Biochemist: The target is a bacterial P-II family nitrogen regulator. Which part of it does the binder address?

Structural biologist: An exposed strand and the neighbouring helix, which carries leucines among glutamates. All structures and binding outcomes here are computed predictions, not measurements.

Biochemist: The target sequence is MAVVLLAIVLGDSKGLEEILEGFLELGIQGATVLQAEGMGEFLSEEVPIFAGLRSLFPGRDGRHRLILSVTERTKAQEAVAIVERTVGPLDGRGAGIAFTLPVESLWGLAREL

The starting design, a 75-residue minibinder, is SRVVRLSREELVELLRELRDSGTYFFFFDEDGGRVSIYVPDDDDDDDDDDGDVVFIVDDLSREELIEVFREVRRQ

Structure prediction before any mutation:
């Protein structure tokens, strides 16, 4: 059983509750929800060299939400599918970004992952 | 930190307050039926006796918590 850190960057708060509802359906017990600023808001739209850079940082108004959850890898993969059903495909067109990192060691309150 | 017990209806209202811009740490201990929401104090200009707050709701099943999130969404 592999444990991962699931990170989801959403361009806004739309769908956040649906995603957390889905986490509960999957047995994911916890999440951290943060407000984050998207790098795209700091880049001028009128400077052409920044156009390519903005595509790496989804969001239209710079009020991104970051969701972090430590869970087993299979649950994280299913959670990404829920995110895509909620906010649309995560294909680089600005709905959001999701990724996982392997967790080498875990300490804390997570008694059941 | 201060611990505050909430009812189910108060949990719905809290999550609505946090929906658009709040930072929080959510944890559901399914075996104990407890939801914990840790809300850090991100405003250090108001320095009375507030600090980080942990909201708890006891005696929730997972199905009831799912319904809480559905109710939050209806607003």
């Amino acid at each position: 059983m592999a444990v991962v850190l699931l990170a989801i960057v959403l361009g806004d708060s739309k769908g956040l509750e649906e995603i957390l509802e889905g986490f509960l359906e999957l047995g994911i017990q916890g999440a951290t929800v943060l407000q984050a600023e998207g790098m795209g808001e700091f880049l001028s739209e009128e400077v052409p060299i920044f156009a390519g850079l903005r595509s790496l940082f989804p969001g239209r108004d710079g009020r991104h939400r970051l969701i972090l959850s430590v869970t087993e890898r299979t649950k994280a993969q299913e959670a990404v599918a829920i995110v895509e059903r909620t906010v649309g495909p995560l294909d680089g067109r600005g709905a959001g970004i999701a990724f996982t990192l392997p967790v080498e060691s875990l300490w804390g309150l997570a008694r059941e992952l | 930190s201060r611990v505050v017990r909430l009812s189910r209806e108060e949990l719905v209202e809290l999550l609505r307050e946090l929906r658009d811009s709040g930072t929080y740490f959510f944890f559901f201990d399914e075996d104990g039926g407890r939801v914990s929401i840790y809300v850090p104090d991100d405003d250090d200009d108001d320095d009375d006796d507030d600090g980080d707050v942990v909201f708890i709701v006891d005696d929730l099943s997972r199905e009831e918590l799912i319904e809480v999130f559905r109710e939050v969404r209806r607003q």

How do they meet?

Structural biologist: Binder Y24, F26 and F28 pair their backbones with target V33, A31 and Q29. The binder's second helix covers target L20 and L24 and forms salt bridges with the surrounding glutamates.

Biochemist: Each mutant alters the binder and is compared with the parent sequence, the best design so far. Does V72→R with R73→N bind more tightly?

Structural biologist: No, less tightly, by prediction. In the parent, V72 rests on target E17, and R73 forms salt bridges with target E18 and E21. The mutant has no reliable pose. Neutral asparagine cannot replace those bridges, though either mutation could be responsible.

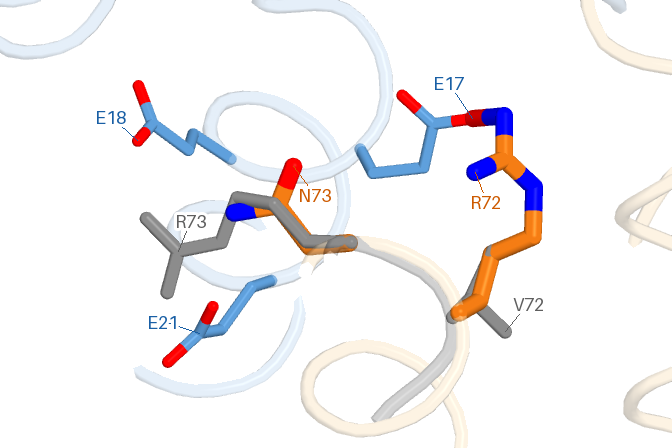
V72→R and R73→N near target E17, E18 and E21, with old side chains gray, new ones orange and target residues blue. Throughout, dashed lines are the polar contacts of just the one model drawn; some don't hold up in repeat predictions, and the text doesn't count them.

Biochemist: Is Y24→L affinity-enhancing, reducing or neutral?

Structural biologist: Predicted to be affinity-reducing. Y24 both pairs with and packs against target V33, and with leucine the binder finds no convincing placement. Leucine offers the same backbone groups, so the aromatic side chain probably matters.

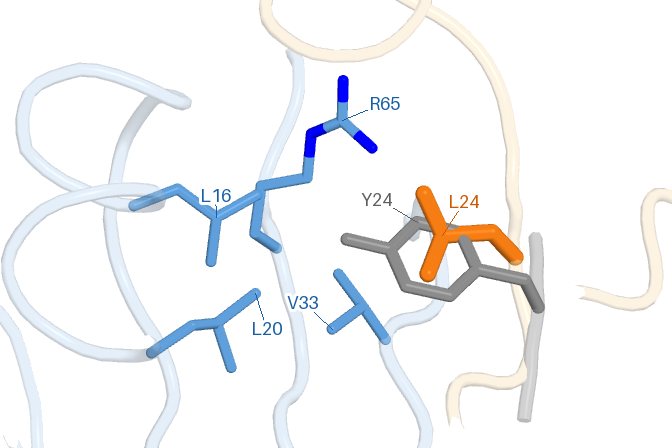
Y24→L near target L16, L20, V33 and R65.

Biochemist: Does D44→G with R62→P leave affinity intact?

Structural biologist: No, computed affinity drops, and the pose becomes uncertain. Binder D44 is a loop residue without lasting target contact, whereas R62 hydrogen-bonds to the backbone of target L24. Proline lacks that donor and can distort a helix, making it the likelier culprit.

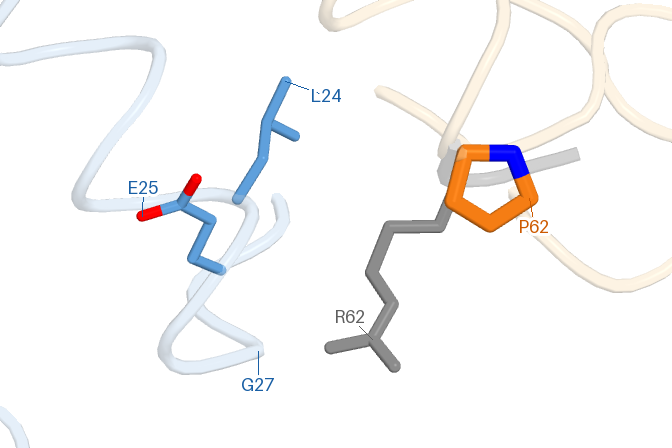
R62→P near target L24, E25 and G27.

Biochemist: Would L18→F outcompete the parent sequence?

Structural biologist: Plausibly not; they look evenly matched in the models. In the binder's first helix, L18 only grazes target R65, while F18 makes a backbone hydrogen bond to it. Meanwhile binder F26 leaves target L24, and F28 loses a hydrogen bond to target Q29, perhaps cancelling the gain.

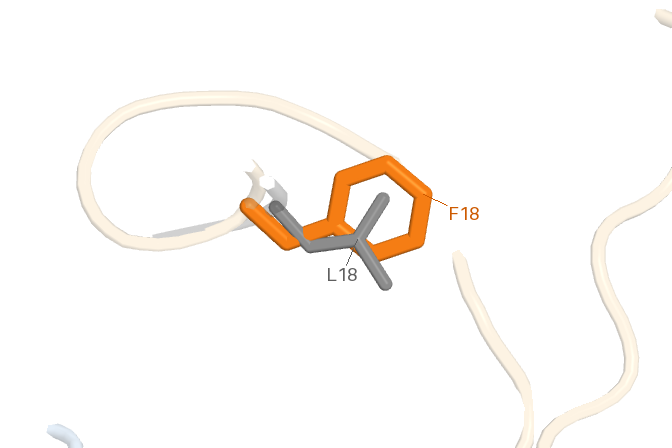
L18→F, with no target residue close enough to draw.

Biochemist: Is F26→H an improvement?

Structural biologist: No, a predicted step backward. F26 pairs with target A31 and lays its ring on target L24. The mutant has no dependable pose; histidine is probably too polar for that hydrophobic surface.

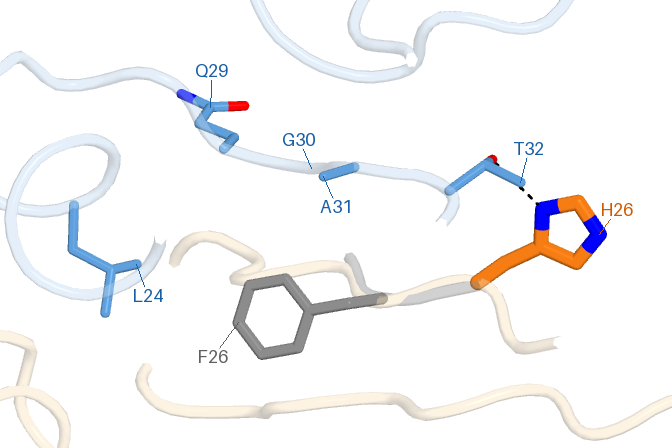
F26→H near target L24, Q29, G30, A31 and T32.

Biochemist: Is S21→A with F69→G harmful or helpful?

Structural biologist: Very harmful, the models say, with no credible pose. Binder loop residue S21 merely brushes target Q35 and R65, but F69 covers target E17, L20 and L24. Glycine removes that cover and tends to destabilise helices, so I suspect it more.

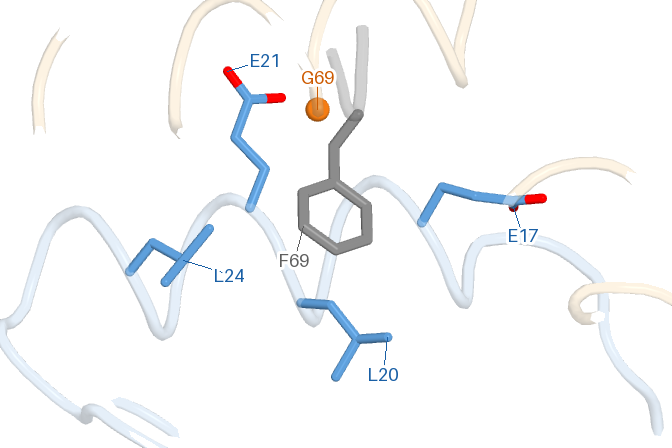
F69→G near target E17, L20, E21 and L24.

Biochemist: Does D31→N bind more tightly?

Structural biologist: No, it is expected to bind about as tightly. Neither residue at this binder loop position holds a contact with the target, so the charge seems dispensable. The starting design remains the parent.

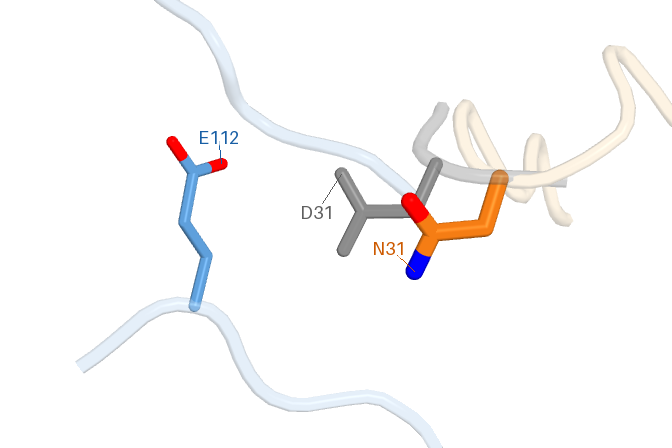
D31→N near target E112.

Biochemist: How would you categorise E30→Y with I66→L?

Structural biologist: Affinity-reducing, by prediction. Binder E30, in a loop, hardly reaches target Q29, while I66 fits against target E21, L24 and E25. Leucine's different branching might spoil that fit, but with two mutations and no trustworthy pose, the cause stays open.

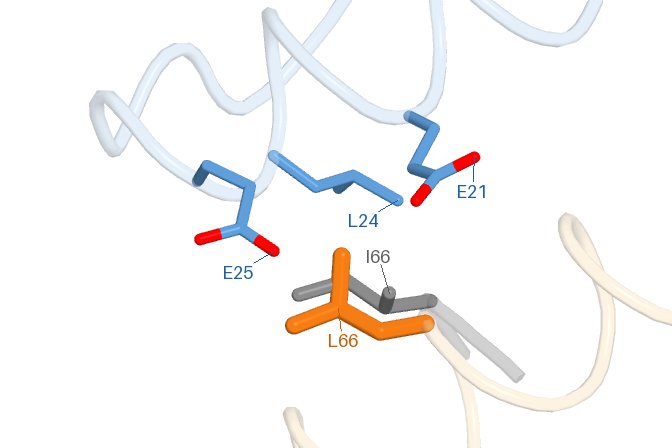
I66→L, laid onto the parent's pose, near target E21, L24 and E25.

Biochemist: Does F69→L leave affinity intact?

Structural biologist: No, predicted affinity actually increases. Leucine keeps the contacts with target E17 and L20 and exchanges L24 for E21. A smaller side chain that is still hydrophobic may let the two helices settle together better. This becomes the parent sequence.

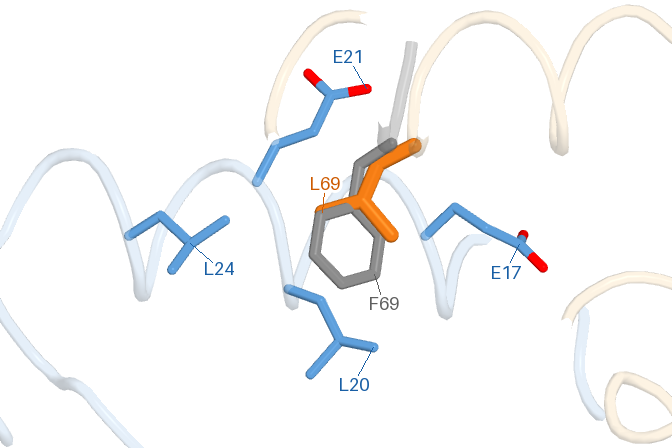
F69→L near target E17, L20, E21 and L24.

Biochemist: Would T23→D outcompete that new parent?

Structural biologist: Yes, in the models it plausibly would. In the loop just before the binder's pairing strand, aspartate retains threonine's packing on target L34 and adds a hydrogen bond to the backbone of target Q35. Binder F25 also gains contact with target A31. The new bond probably secures the strand's end, and D23 is carried forward.

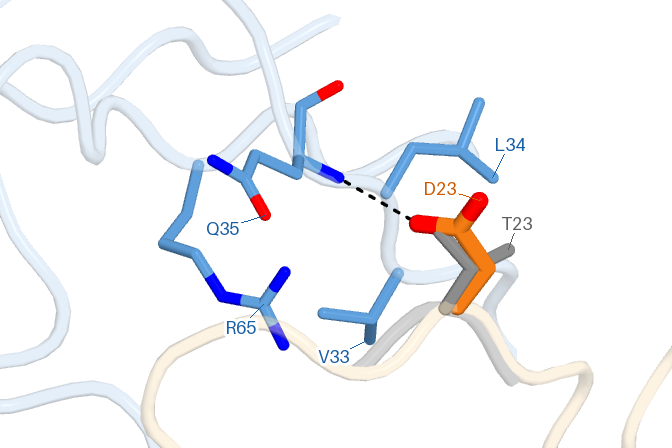
T23→D near target V33, L34, Q35 and R65.

Biochemist: Is F26→H an improvement in this background?

Structural biologist: No, it is predicted to be a large step backward. Histidine keeps the pairing with target A31, adds a hydrogen bond to that backbone and touches target L20, G30 and A31, but loses L24. Binder L69 also leaves target E17, and binder L18 loses the backbone bond it has by now formed with target R65. An extra polar contact apparently cannot repay the lost hydrophobic packing.

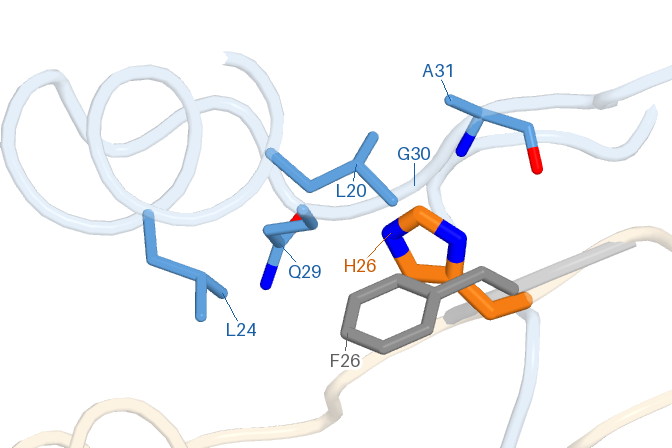
F26→H near target L20, L24, Q29, G30 and A31.

Biochemist: Is D23→L with F25→D harmful or helpful?

Structural biologist: Strongly harmful, as computed. Binder L23 still touches target L34 but cannot bond to the Q35 backbone. On the strand, F25 lies against target A31 and T32; D25 hydrogen-bonds to T32 and gives up A31. Binder R73 gains contact with target E17. The lost Q35 bond may matter, as may aspartate's poor fit to strands.

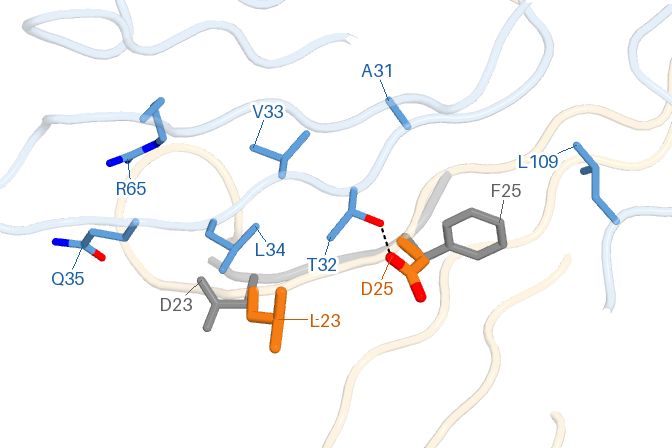
D23→L and F25→D near target A31, T32, L34 and Q35.

Biochemist: Does S21→N with Y24→V bind more tightly?

Structural biologist: No, far less tightly in the prediction, with no settled pose. Binder S21 is peripheral, while Y24 lies on target V33. Valine suits strands but is much smaller, so lost packing is plausible, although the asparagine may contribute.

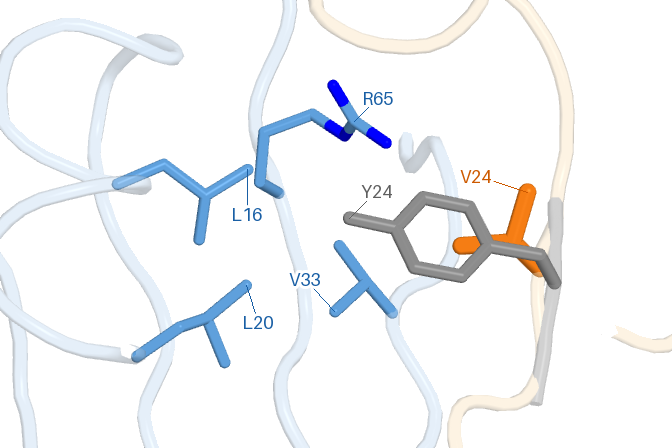
Y24→V near target L16, L20, V33 and R65.

Biochemist: Which category fits F25→Y with L69→R?

Structural biologist: Sharply affinity-reducing, the models suggest, and the placement is unreliable. Tyrosine adds just a hydroxyl to the ring beside target A31 and T32. Arginine puts a charge where leucine meets target L20, which seems more disruptive despite the nearby glutamates, but neither mutation is isolated.

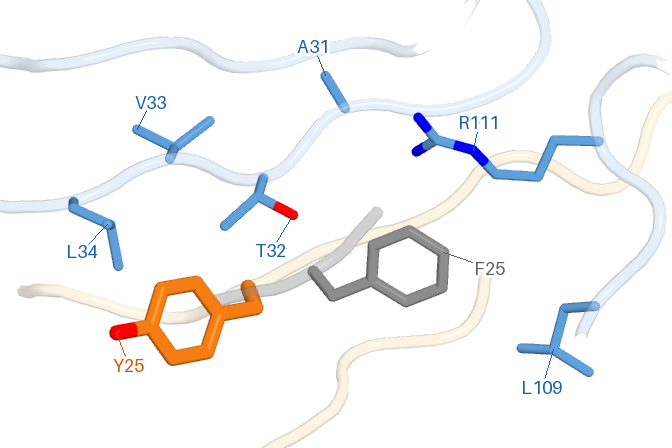
F25→Y, laid onto the parent's pose, near target A31, T32, V33 and L34.

Biochemist: Does affinity survive Y24→A with V72→I?

Structural biologist: No, predicted affinity drops steeply. Binder I72 touches target E17 as valine does. A24 keeps the backbone pairing with target V33 but loses the packing. Binder F26 shifts from target L24 to V33, F25 leaves target A31, and L18 loses its bond to target R65. This suggests that tyrosine's bulk helps seat the whole strand.

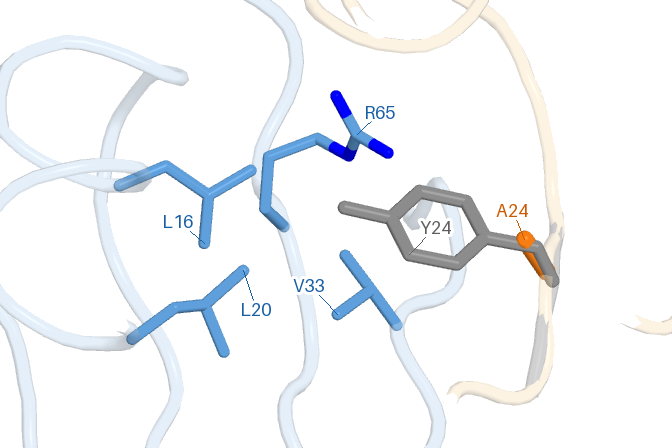
Y24→A near target L16, L20, V33 and R65.

Biochemist: Would G32→E outcompete the parent sequence?

Structural biologist: Plausibly not; the predictions are about level. This binder loop position makes no persistent target contact with either residue, so the parent stays.

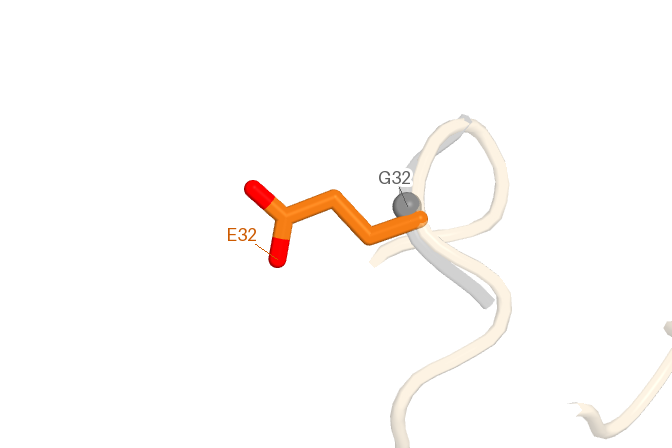
G32→E, with no target residue close enough to draw.

Biochemist: Is F25→H with L60→I an improvement?

Structural biologist: Yes, a predicted improvement, and both are carried forward. Histidine replaces packing on target A31 and T32 with a hydrogen bond to T32, while binder L69 loses target E17. Binder loop position 60 stays off the interface. Histidine may suit threonine's hydroxyl, but D25 makes such a bond in a much poorer mutant, so the bond is no guarantee, and I60 could help indirectly.

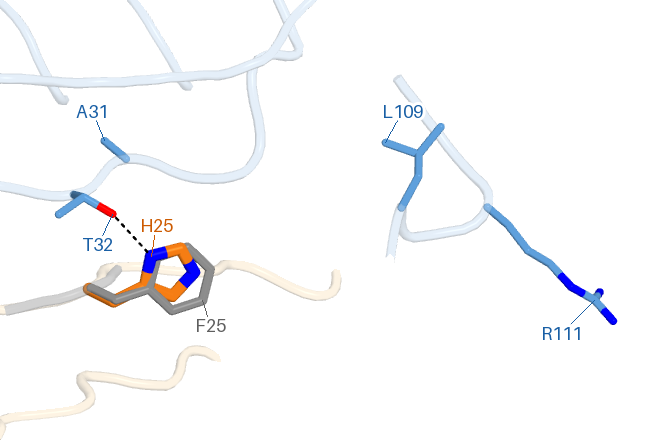
F25→H near target A31, T32, L109 and R111.

Biochemist: Is V54→E harmful or helpful?

Structural biologist: Neither; it is modelled as roughly neutral and is not kept. This position, on another binder strand, has no stable target contact before or after. Binder F27 simply trades target A110 for R111.

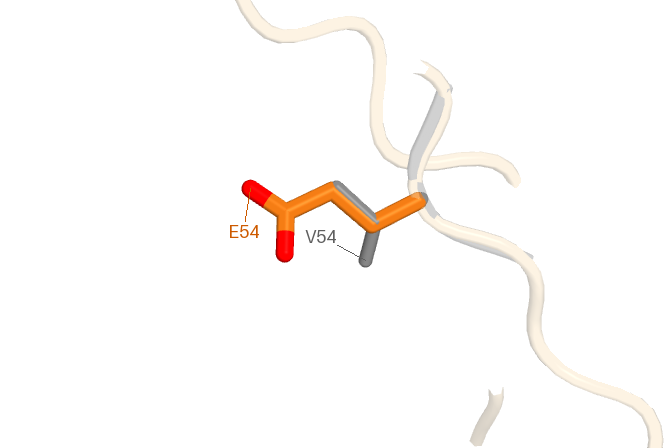
V54→E, with no target residue close enough to draw.

Biochemist: Does D31→N with I66→D bind more tightly?

Structural biologist: No, weaker binding is expected. Binder N31 again stays off the interface, and is neutral alone in the earlier parent, which points to D66. Isoleucine packs against target E21 and L24; aspartate loses L24 and brings its negative charge close to E21, probably causing repulsion.

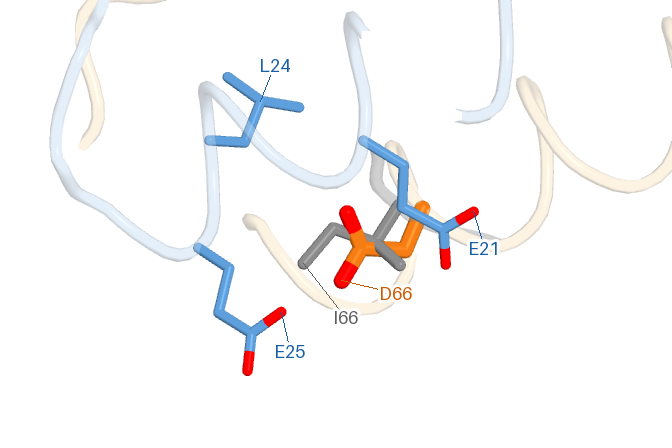
I66→D near target E21, L24 and E25.

Biochemist: Which design comes out best overall?

Structural biologist: The one combining T23→D, F25→H, L60→I and F69→L, with a confidently modelled interface and far better predicted binding than the start. Its sequence is SRVVRLSREELVELLRELRDSGDYHFFFDEDGGRVSIYVPDDDDDDDDDDGDVVFIVDDISREELIEVLREVRRQ

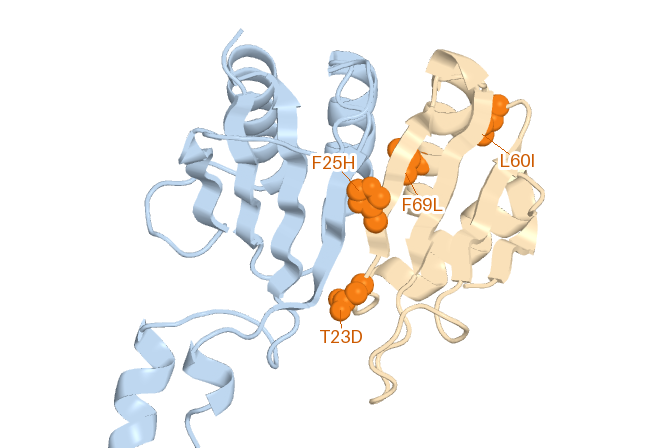
The final complex, with the target pale blue, the binder pale orange and side chains that differ from the start as orange spheres.

Biochemist: So what does this target want from a binder?

Structural biologist: The predictions favor a strand paired with target Q29, A31 and V33, carrying tyrosine at binder position 24 against V33 and phenylalanines at 26 and 28 against target L24. Polar residues fit alongside: aspartate at 23 for the target's Q35 backbone and, less certainly, histidine at 25 for target T32.

On the binder's second helix, they favor hydrophobic I66 and L69 against target L24 and L20, with leucine preferred to phenylalanine at 69. The arginines look worth keeping: R62 for the target's L24 backbone, and R70 and R73 for target E18, E21 and E25.

They disfavor shrinking Y24, histidine at 26 and negative charge at 66, and probably proline at 62 and glycine or arginine at 69. The mutations tried at binder positions 31, 32 and 54, which make no steady target contact, offer no predicted gain.